# Mutating a nanobody against a UPF0033 domain

The target is a bacterial UPF0033 domain-containing protein.

Target sequence: MSEKIDARGLSCPQPVVLVKKAIDKLGKGEIEVWVDTVTSKENVSRLARKAGFQISVEEKEREFLLKLSRG

Starting nanobody, numbered sequentially along its chain: QVQLVESVGGLVQPGDSLRLSCAASGPWESILGMAWFRQVPGKEREFVSHINRNGFTDYADSVEGRFTISRDSAKRTVYLQMNTLAPEDTAAYYCAAYLVGPIFINRPENYDSWGQGTLVTVSS

In silico complex, binder last:
Amino acid sequence: MSEKIDARGLSCPQPVVLVKKAIDKLGKGEIEVWVDTVTSKENVSRLARKAGFQISVEEKEREFLLKLSRG
Amino acid sequence: QVQLVESVGGLVQPGDSLRLSCAASGPWESILGMAWFRQVPGKEREFVSHINRNGFTDYADSVEGRFTISRDSAKRTVYLQMNTLAPEDTAAYYCAAYLVGPIFINRPENYDSWGQGTLVTVSS
């Protein structure tokens, strides 16, 4: 199953730090990350792309669900 | 230290609803998030739902649309409204809280405090 991270309500750089820790620990697989700022969405997306993840982003009422996957 | 007490569960019929509550004592303002897990004997605890202190919610796929987690800071309580219950929802339900984060919210080992558990039985 995918890992779930809730980074909403966290200030910079906490969302990126959390996602980096998850990416390093998991290696490959799927991670779902909720963030609530455009800055966090962009920074997490950049981190994930650099790490070789495919990314989909769903926006729901000023929140962003990032689905990260790497096979 | 945070202490968590779940409400009494119950025996219900398929399709019924049941609402669980989890009252917290101790430093409520230090709790970053709370969650419900459930466990069938012989299996690991399974993530059900999570709510952070800002009110944002998360659900396992198996319960999304049927269960609702909510938070009442005035009563220092988190609720799990369980609708359209089915026999596969039969389990011991546990309330959990974490005071240090960030965590993987669907991992039971990441939670600092746990309730004693309450049994919900949905007859077959």
């Amino acid at each position: 199953m995918s890992e779930k991270i809730d980074a909403r309500g966290l200030s910079c750089p906490q969302p990126v730090v959390l996602v980096k820790k998850a990416i390093d620990k998991l290696g490959k697989g799927e991670i779902e990350v909720w963030v609530d700022t455009v800055t966090s969405k962009e920074n997490v997306s950049r981190l994930a792309r650099k790490a070789g993840f495919q990314i989909s982003v769903e926006e729901k009422e000023r929140e962003f669900l990032l689905k990260l996957s790497r096979g | 230290q945070v202490q968590l007490v779940e409400s009494v569960g119950g025996l219900v019929q398929p399709g019924d609803s049941l609402r669980l509550s989890c009252a917290a004592s101790g430093p409520w303002e230090s709790i970053l998030g709370m969650a419900w897990f459930r466990q069938v004997p012989g299996k690991e605890r399974e993530f059900v739902s999570h709510i952070n202190r800002n009110g944002f919610t998360d659900y396992a796929d198996s319960v999304e649309g049927r269960f609702t987690i909510s938070r009442d800071s005035a009563k220092r309580t988190v609720y799990l409204q369980m609708n359209t219950l089915a026999p596969e929802d039969t389990a011991a339900y546990y309330c959990a809280a974490y005071l240090v984060g960030p965590i993987f919210i669907n991992r039971p080992e990441n939670y600092d405090s746990w309730g004693q558990g309450t049994l919900v039985t949905v007859s077959s």

All structures and binding effects described here are computed, not measured.

## Design 1: N106S

In silico, N106S should lower affinity for the target. In the starting design, our first baseline, N106 in the nanobody's CDR3 loop hydrogen-bonds to the backbone of target S2 and K4 and rests against K4. With serine, the complex cannot be modelled reliably. The shorter side chain may be unable to reach the same backbone groups.

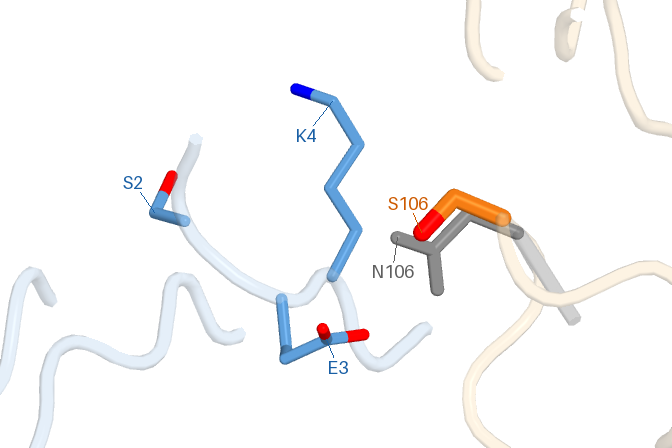
N106S beside target S2, E3 and K4, with the old side chain in gray, the new one in orange and the target's residues in blue. These views use one predicted model apiece and draw its polar contacts as dashes; the description keeps to bonds found in a majority of the models.

## Design 2: I105V+R107Y

For I105V+R107Y, the prediction is that binding goes down. In the baseline CDR3, I105 makes a backbone-to-backbone hydrogen bond with target K4 and lies against K4 and D6, while R107 forms a salt bridge with target E3. Valine offers less surface and tyrosine has no positive charge. Either could be responsible, and the variant yields no trustworthy binding geometry to tell them apart.

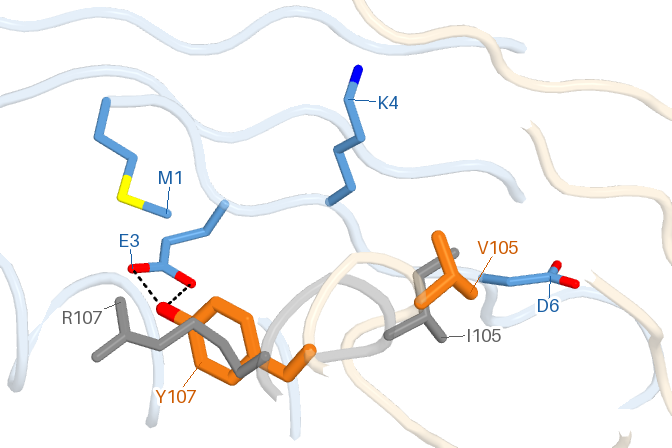
I105V+R107Y near target E3, K4 and D6.

## Design 3: I103L+F104Q

Variant I103L+F104Q is predicted to be affinity-lowering. Both positions lie in CDR3. I103 only grazes target K4 and L18, whereas the F104 ring sits against target E3, I5 and A22. The variant's position on the target is uncertain. Putting a polar amide on the hydrophobic surface of I5 and A22 seems the likelier cause, though the mutations are not tested separately.

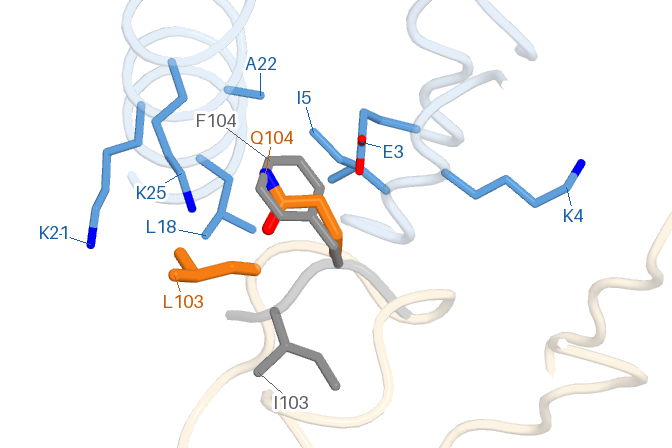
I103L+F104Q with target E3, I5, L18 and A22.

## Design 4: R107E+N110D

In this binder, R107E+N110D is expected to boost binding. N110, in CDR3, has no lasting contact with the target, but D110 forms a salt bridge with K25 on a target helix. The nanobody's F104 also gains contact with K25. At position 107, glutamate still touches target E3 but replaces a salt bridge with a pairing of negative charges. The new bridge plausibly outweighs that cost, and this design becomes the baseline.

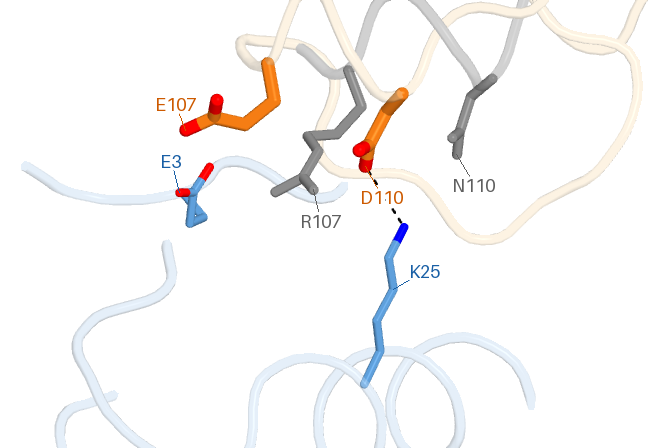
R107E+N110D beside target E3 and K25.

## Design 5: N106S+D110N

The N106S+D110N variant is predicted to lose a great deal of affinity. It replaces the asparagine that bonds to the backbone of target S2 and K4, and removes the charge that pairs with target K25. No dependable complex emerges. Since E107 still faces target E3, the loop may have too few favorable polar contacts left to offset that repulsion.

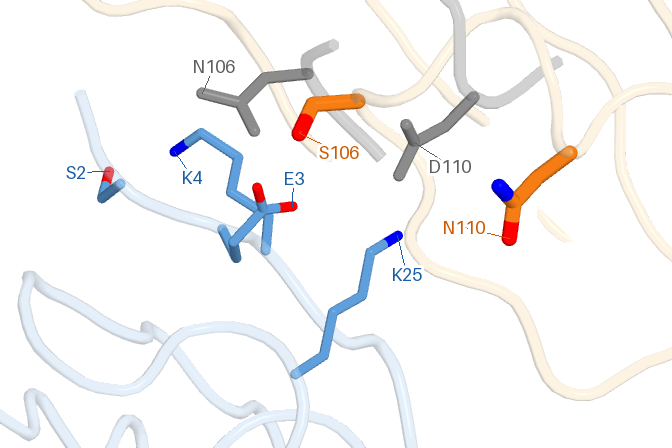
N106S+D110N with target S2, E3, K4 and K25.

## Design 6: E107R

In silico, E107R should raise affinity for the target. Restoring arginine turns the repulsion with target E3 back into a salt bridge, which apparently matters more than arginine's proximity to the positive target K25.

This design becomes the baseline. It differs from the start only by N110D, so that mutation can now be credited with a predicted gain. Design 4 evidently advanced despite R107E: a successful pair can conceal an unfavorable member.

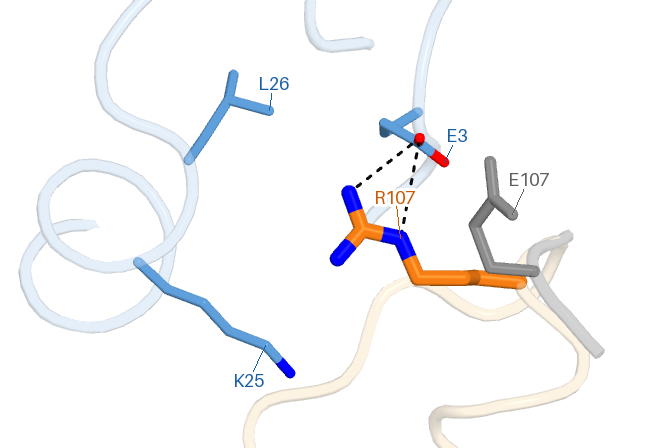
E107R near target E3, K25 and L26.

## Design 7: F104M+R107H

The computed call for F104M+R107H is that binding falls sharply. In the baseline, F104 contacts target E3, I5, A22, K25, L26 and I31. Methionine keeps only E3 and A22, suggesting that a flexible chain covers this patch less well than a flat ring. H107 hydrogen-bonds to target E3, but the largely neutral histidine does not reproduce the salt bridge.

Elsewhere, the nanobody's N54, F56 and P102 lose contact with target G9, D36 and K21, respectively. The loss cannot be assigned to either mutation alone.

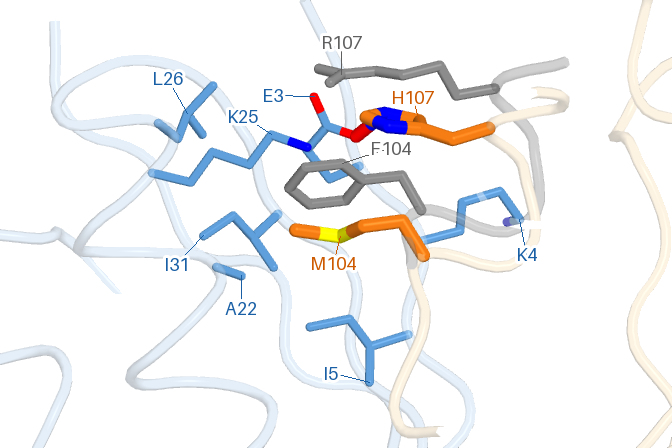
F104M+R107H with target E3, I5, A22, K25, L26 and I31.

## Design 8: F56W+F104W

Variant F56W+F104W is predicted to be strongly affinity-lowering. F56, in CDR2, lies against target R8, D36 and E63, while F104 covers the patch around target I5 and A22. Tryptophan preserves aromatic character at both sites, yet the model finds no convincing way to seat the variant. The larger ring may fit poorly at one site or both.

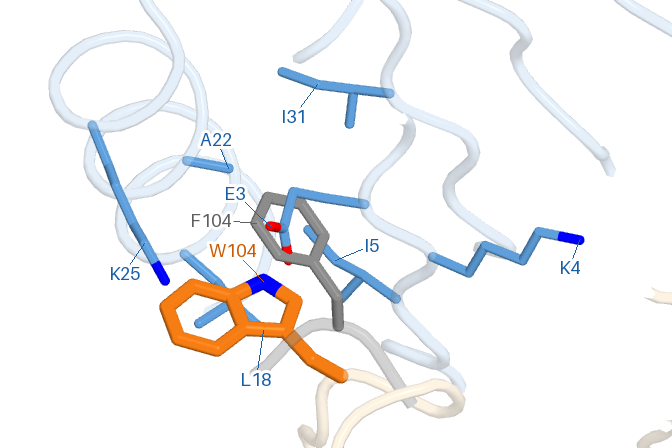
F104W near target E3, I5, A22, K25 and I31.

## Design 9: T57D+N106Y

In this binder, T57D+N106Y is expected to reduce binding. Position 57, in CDR2, hydrogen-bonds to target R8 through its own backbone, so aspartate preserves that contact. Y106 still touches and hydrogen-bonds to target K4, but lacks asparagine's bonding to the backbone of S2 and K4. The visible loss is at 106, although a cost from T57D cannot be excluded.

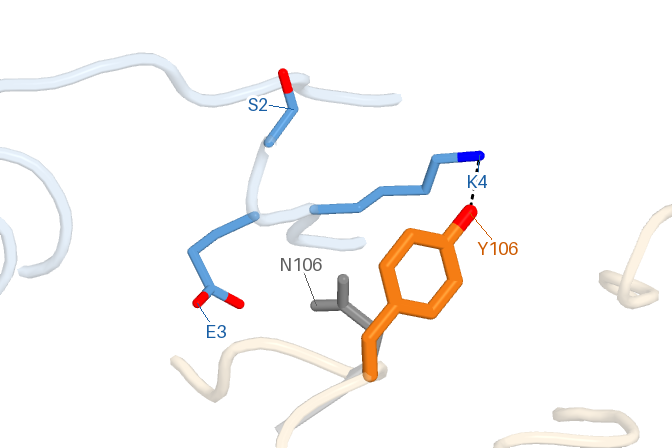
N106Y beside target S2, E3 and K4.

## Design 10: N52Y+N106R

The N52Y+N106R variant is expected to lose much of the baseline's affinity. N52, in CDR2, hydrogen-bonds to target D6 and the backbone of R8, much as N106 holds the backbone of target S2 and K4. With both asparagines replaced, the placement of the nanobody is unresolved. A bulky ring and a long cationic chain are probably poor substitutes for compact amides that bond at close range.

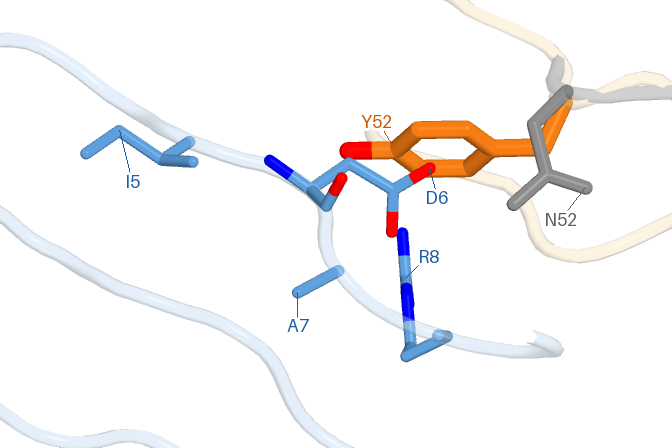
N52Y, laid onto the earlier design's pose, with target I5, D6, A7 and R8.

## Design 11: F56W

In silico, F56W should lower affinity considerably. Tryptophan touches the same target residues as phenylalanine: R8, D36 and E63. The nanobody's D58 gains a hydrogen bond to target W34, while P102 loses contact with target A22 and F104 with target L26. These modest shifts do not readily explain so large a drop. The result does show that F56W is unfavorable by itself, so design 8 says little about F104W.

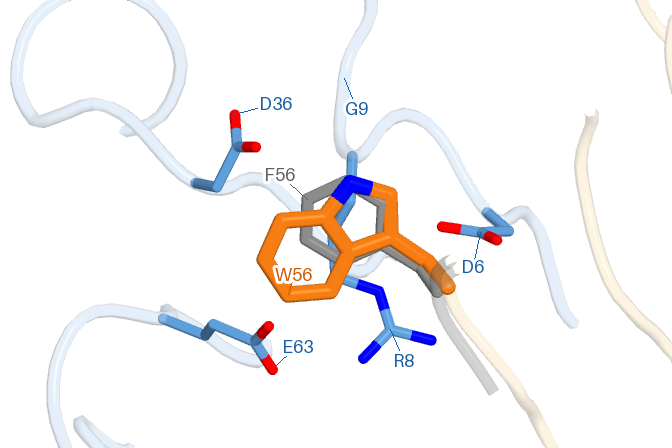
F56W among target R8, D36 and E63.

## Design 12: D58S+D110N

For D58S+D110N, the prediction is that binding goes down. D58, in CDR2, forms a salt bridge with target R8 but also sits near the negative target D6. Serine relieves that repulsion and keeps a hydrogen bond to R8, while N110 no longer engages target K25.

The framework residue F47 gains contact with target K4, but the nanobody's N54, P102 and F104 slip from target G9, A22 and L26, respectively. Losing the salt bridges is a reasonable explanation. Because D110N undoes an earlier gain, the effect of D58S itself remains unclear.

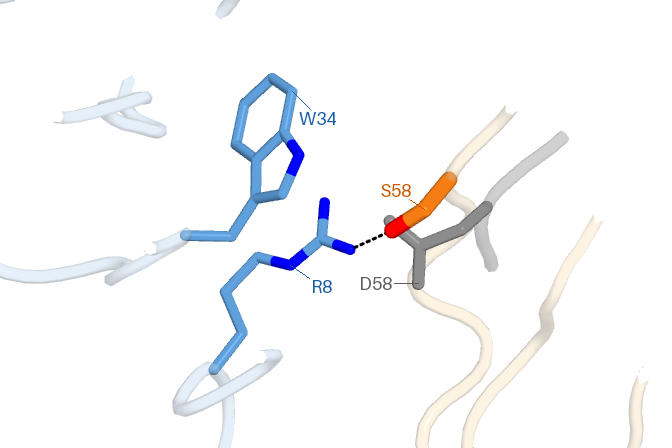
D58S beside target R8 and W34.

## Design 13: R107Y

Variant R107Y is predicted to be strongly affinity-lowering. Tyrosine removes the like-charge pairing with target K25, but also the salt bridge with target E3, and no reliable bound arrangement is found. Together with the glutamate and histidine variants, this suggests that position 107 is best served by a positive charge that reaches E3.

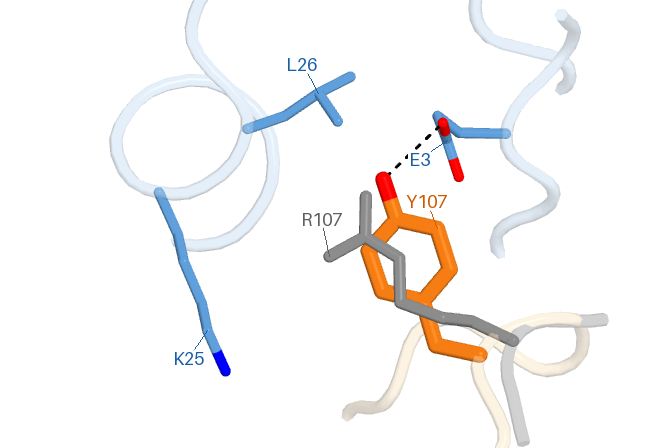
R107Y near target E3, K25 and L26.

## Design 14: N106D

In this binder, N106D is expected to reduce binding severely. The hydrogen bonds from N106 to the backbone of target S2 and K4 give way to an ill-defined complex. Aspartate is almost the same size as asparagine, but it cannot donate a side-chain hydrogen bond and it brings a negative charge near target E3. Matching the shape is apparently not enough.

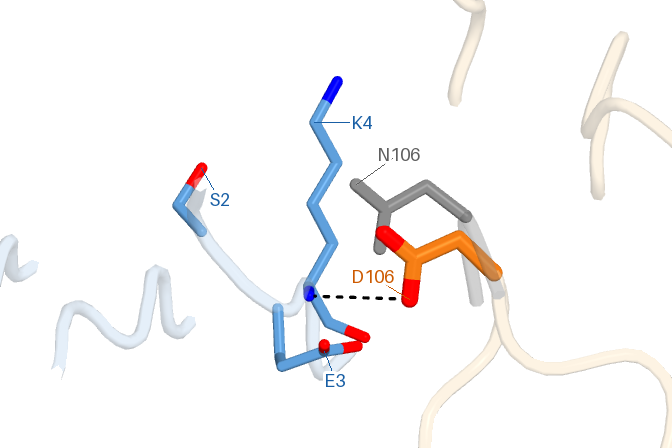
N106D with target S2, E3 and K4.

## Design 15: F104E+D110E

The F104E+D110E variant is predicted to lose a large part of its affinity, and its binding mode is uncertain. F104E puts a carboxylate where a ring covered hydrophobic target residues such as I5 and A22, close to the acidic E3. D110E keeps the charge that pairs with target K25 but lengthens the side chain. The first change looks more disruptive, though this pair cannot establish that.

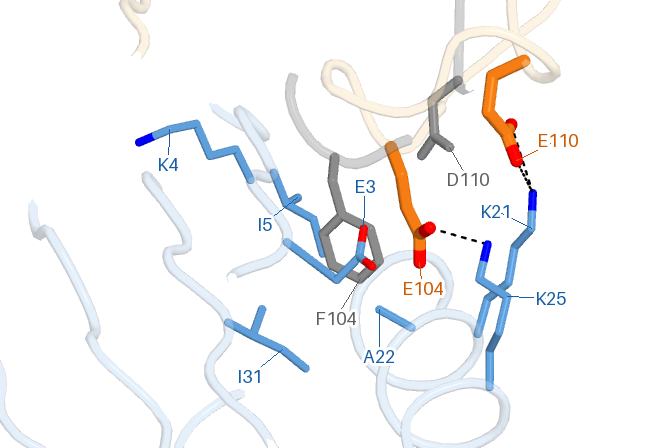
F104E+D110E with target E3, I5, A22 and K25.

## Design 16: P102I

In silico, P102I should raise affinity substantially. P102, in CDR3, rests against L18, K21 and A22 on the target helix, yet isoleucine only brushes L18. It is the neighboring I103 that now settles against target L18 and A22. The nanobody's F47 also gains contact with target K4, while N54 and F104 lose target G9 and L26, respectively.

Proline restricts the backbone, so replacing it may let the loop present I103 more favorably. A mutation can thus help even as its own contacts shrink. This design becomes the baseline.

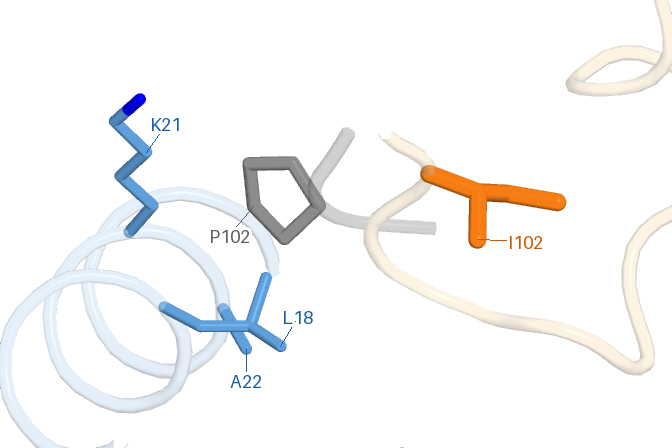
P102I beside target L18, K21 and A22.

## Design 17: N106H

The computed call for N106H is that binding drops steeply. In this baseline, N106 hydrogen-bonds to target E3 as well as to the backbone of S2 and K4. The histidine variant cannot be placed with confidence. Its ring can donate and accept hydrogen bonds, but probably not with the geometry of asparagine's amide.

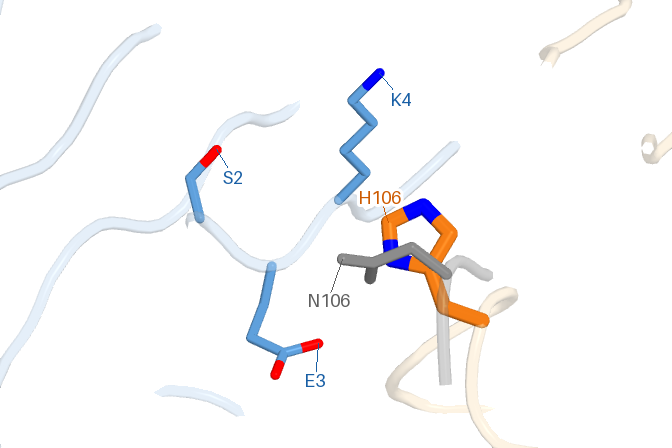
N106H near target S2, E3 and K4.

## Design 18: N54R+Y59L

Variant N54R+Y59L is predicted to be affinity-enhancing. Both CDR2 positions are peripheral. N54 lightly touches target R8 and G9, and R54 only G9, while position 59 grazes target K4 before and after. The clearer change is at the nanobody's D58, which trades its salt bridge with target R8 for one with K4 and is no longer close to target D6. Relief of that repulsion may explain the gain, but neither mutation can be credited alone. Both are kept.

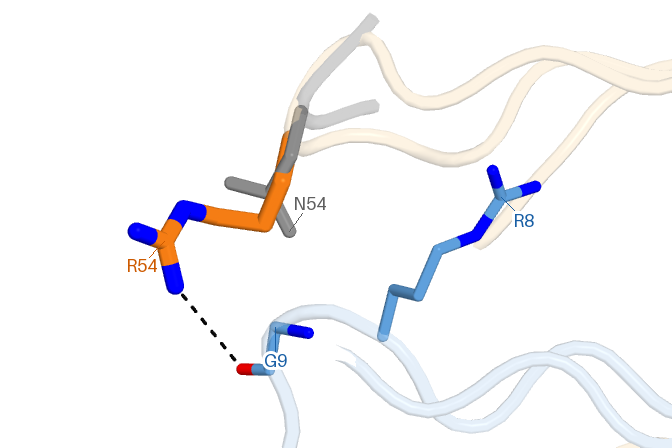
N54R beside target R8 and G9.

## What this target wants from a binder

Design 18 is the best overall. It carries N54R+Y59L+P102I+N110D, is predicted to bind far better than the start, and has a confidently modelled interface.

Final sequence: QVQLVESVGGLVQPGDSLRLSCAASGPWESILGMAWFRQVPGKEREFVSHINRRGFTDLADSVEGRFTISRDSAKRTVYLQMNTLAPEDTAAYYCAAYLVGIIFINRPEDYDSWGQGTLVTVSS

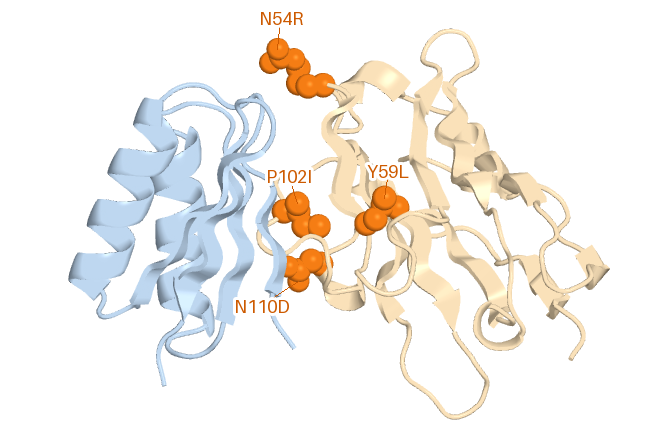
The final complex, with the target in pale blue, the binder in pale orange and the side chains that differ from the start as orange spheres.

The predictions favor a CDR3 that follows the target's N-terminal segment and reaches onto the adjacent helix. I105 pairs with the backbone of target K4, and N106 bonds to the backbone of target S2 and K4. No design that replaces this asparagine matches its baseline. Phenylalanine at 104 and isoleucine at 103 supply hydrophobic cover around target I5 and A22, helped by isoleucine in place of proline at 102. The preferred charges are arginine at 107 for target E3 and aspartate at 110 for target K25.

In CDR2, the models favor keeping the N52 amide against target D6 and R8, and phenylalanine at 56 against target R8, D36 and E63. H50 touches target D6, the T57 backbone holds target R8, and D58 joins framework F47 at target K4. R54 and L59 are supported only as a pair.

The predictions argue against replacing N106, enlarging F56 to tryptophan, or giving up the charges at 107 and 110. They also discourage replacing F104 or N52, though those changes are seen only in combination. The computed gains come from positions that make little contact with the target at the start, or from freeing the loop beside the hydrophobic patch, with the central contacts preserved.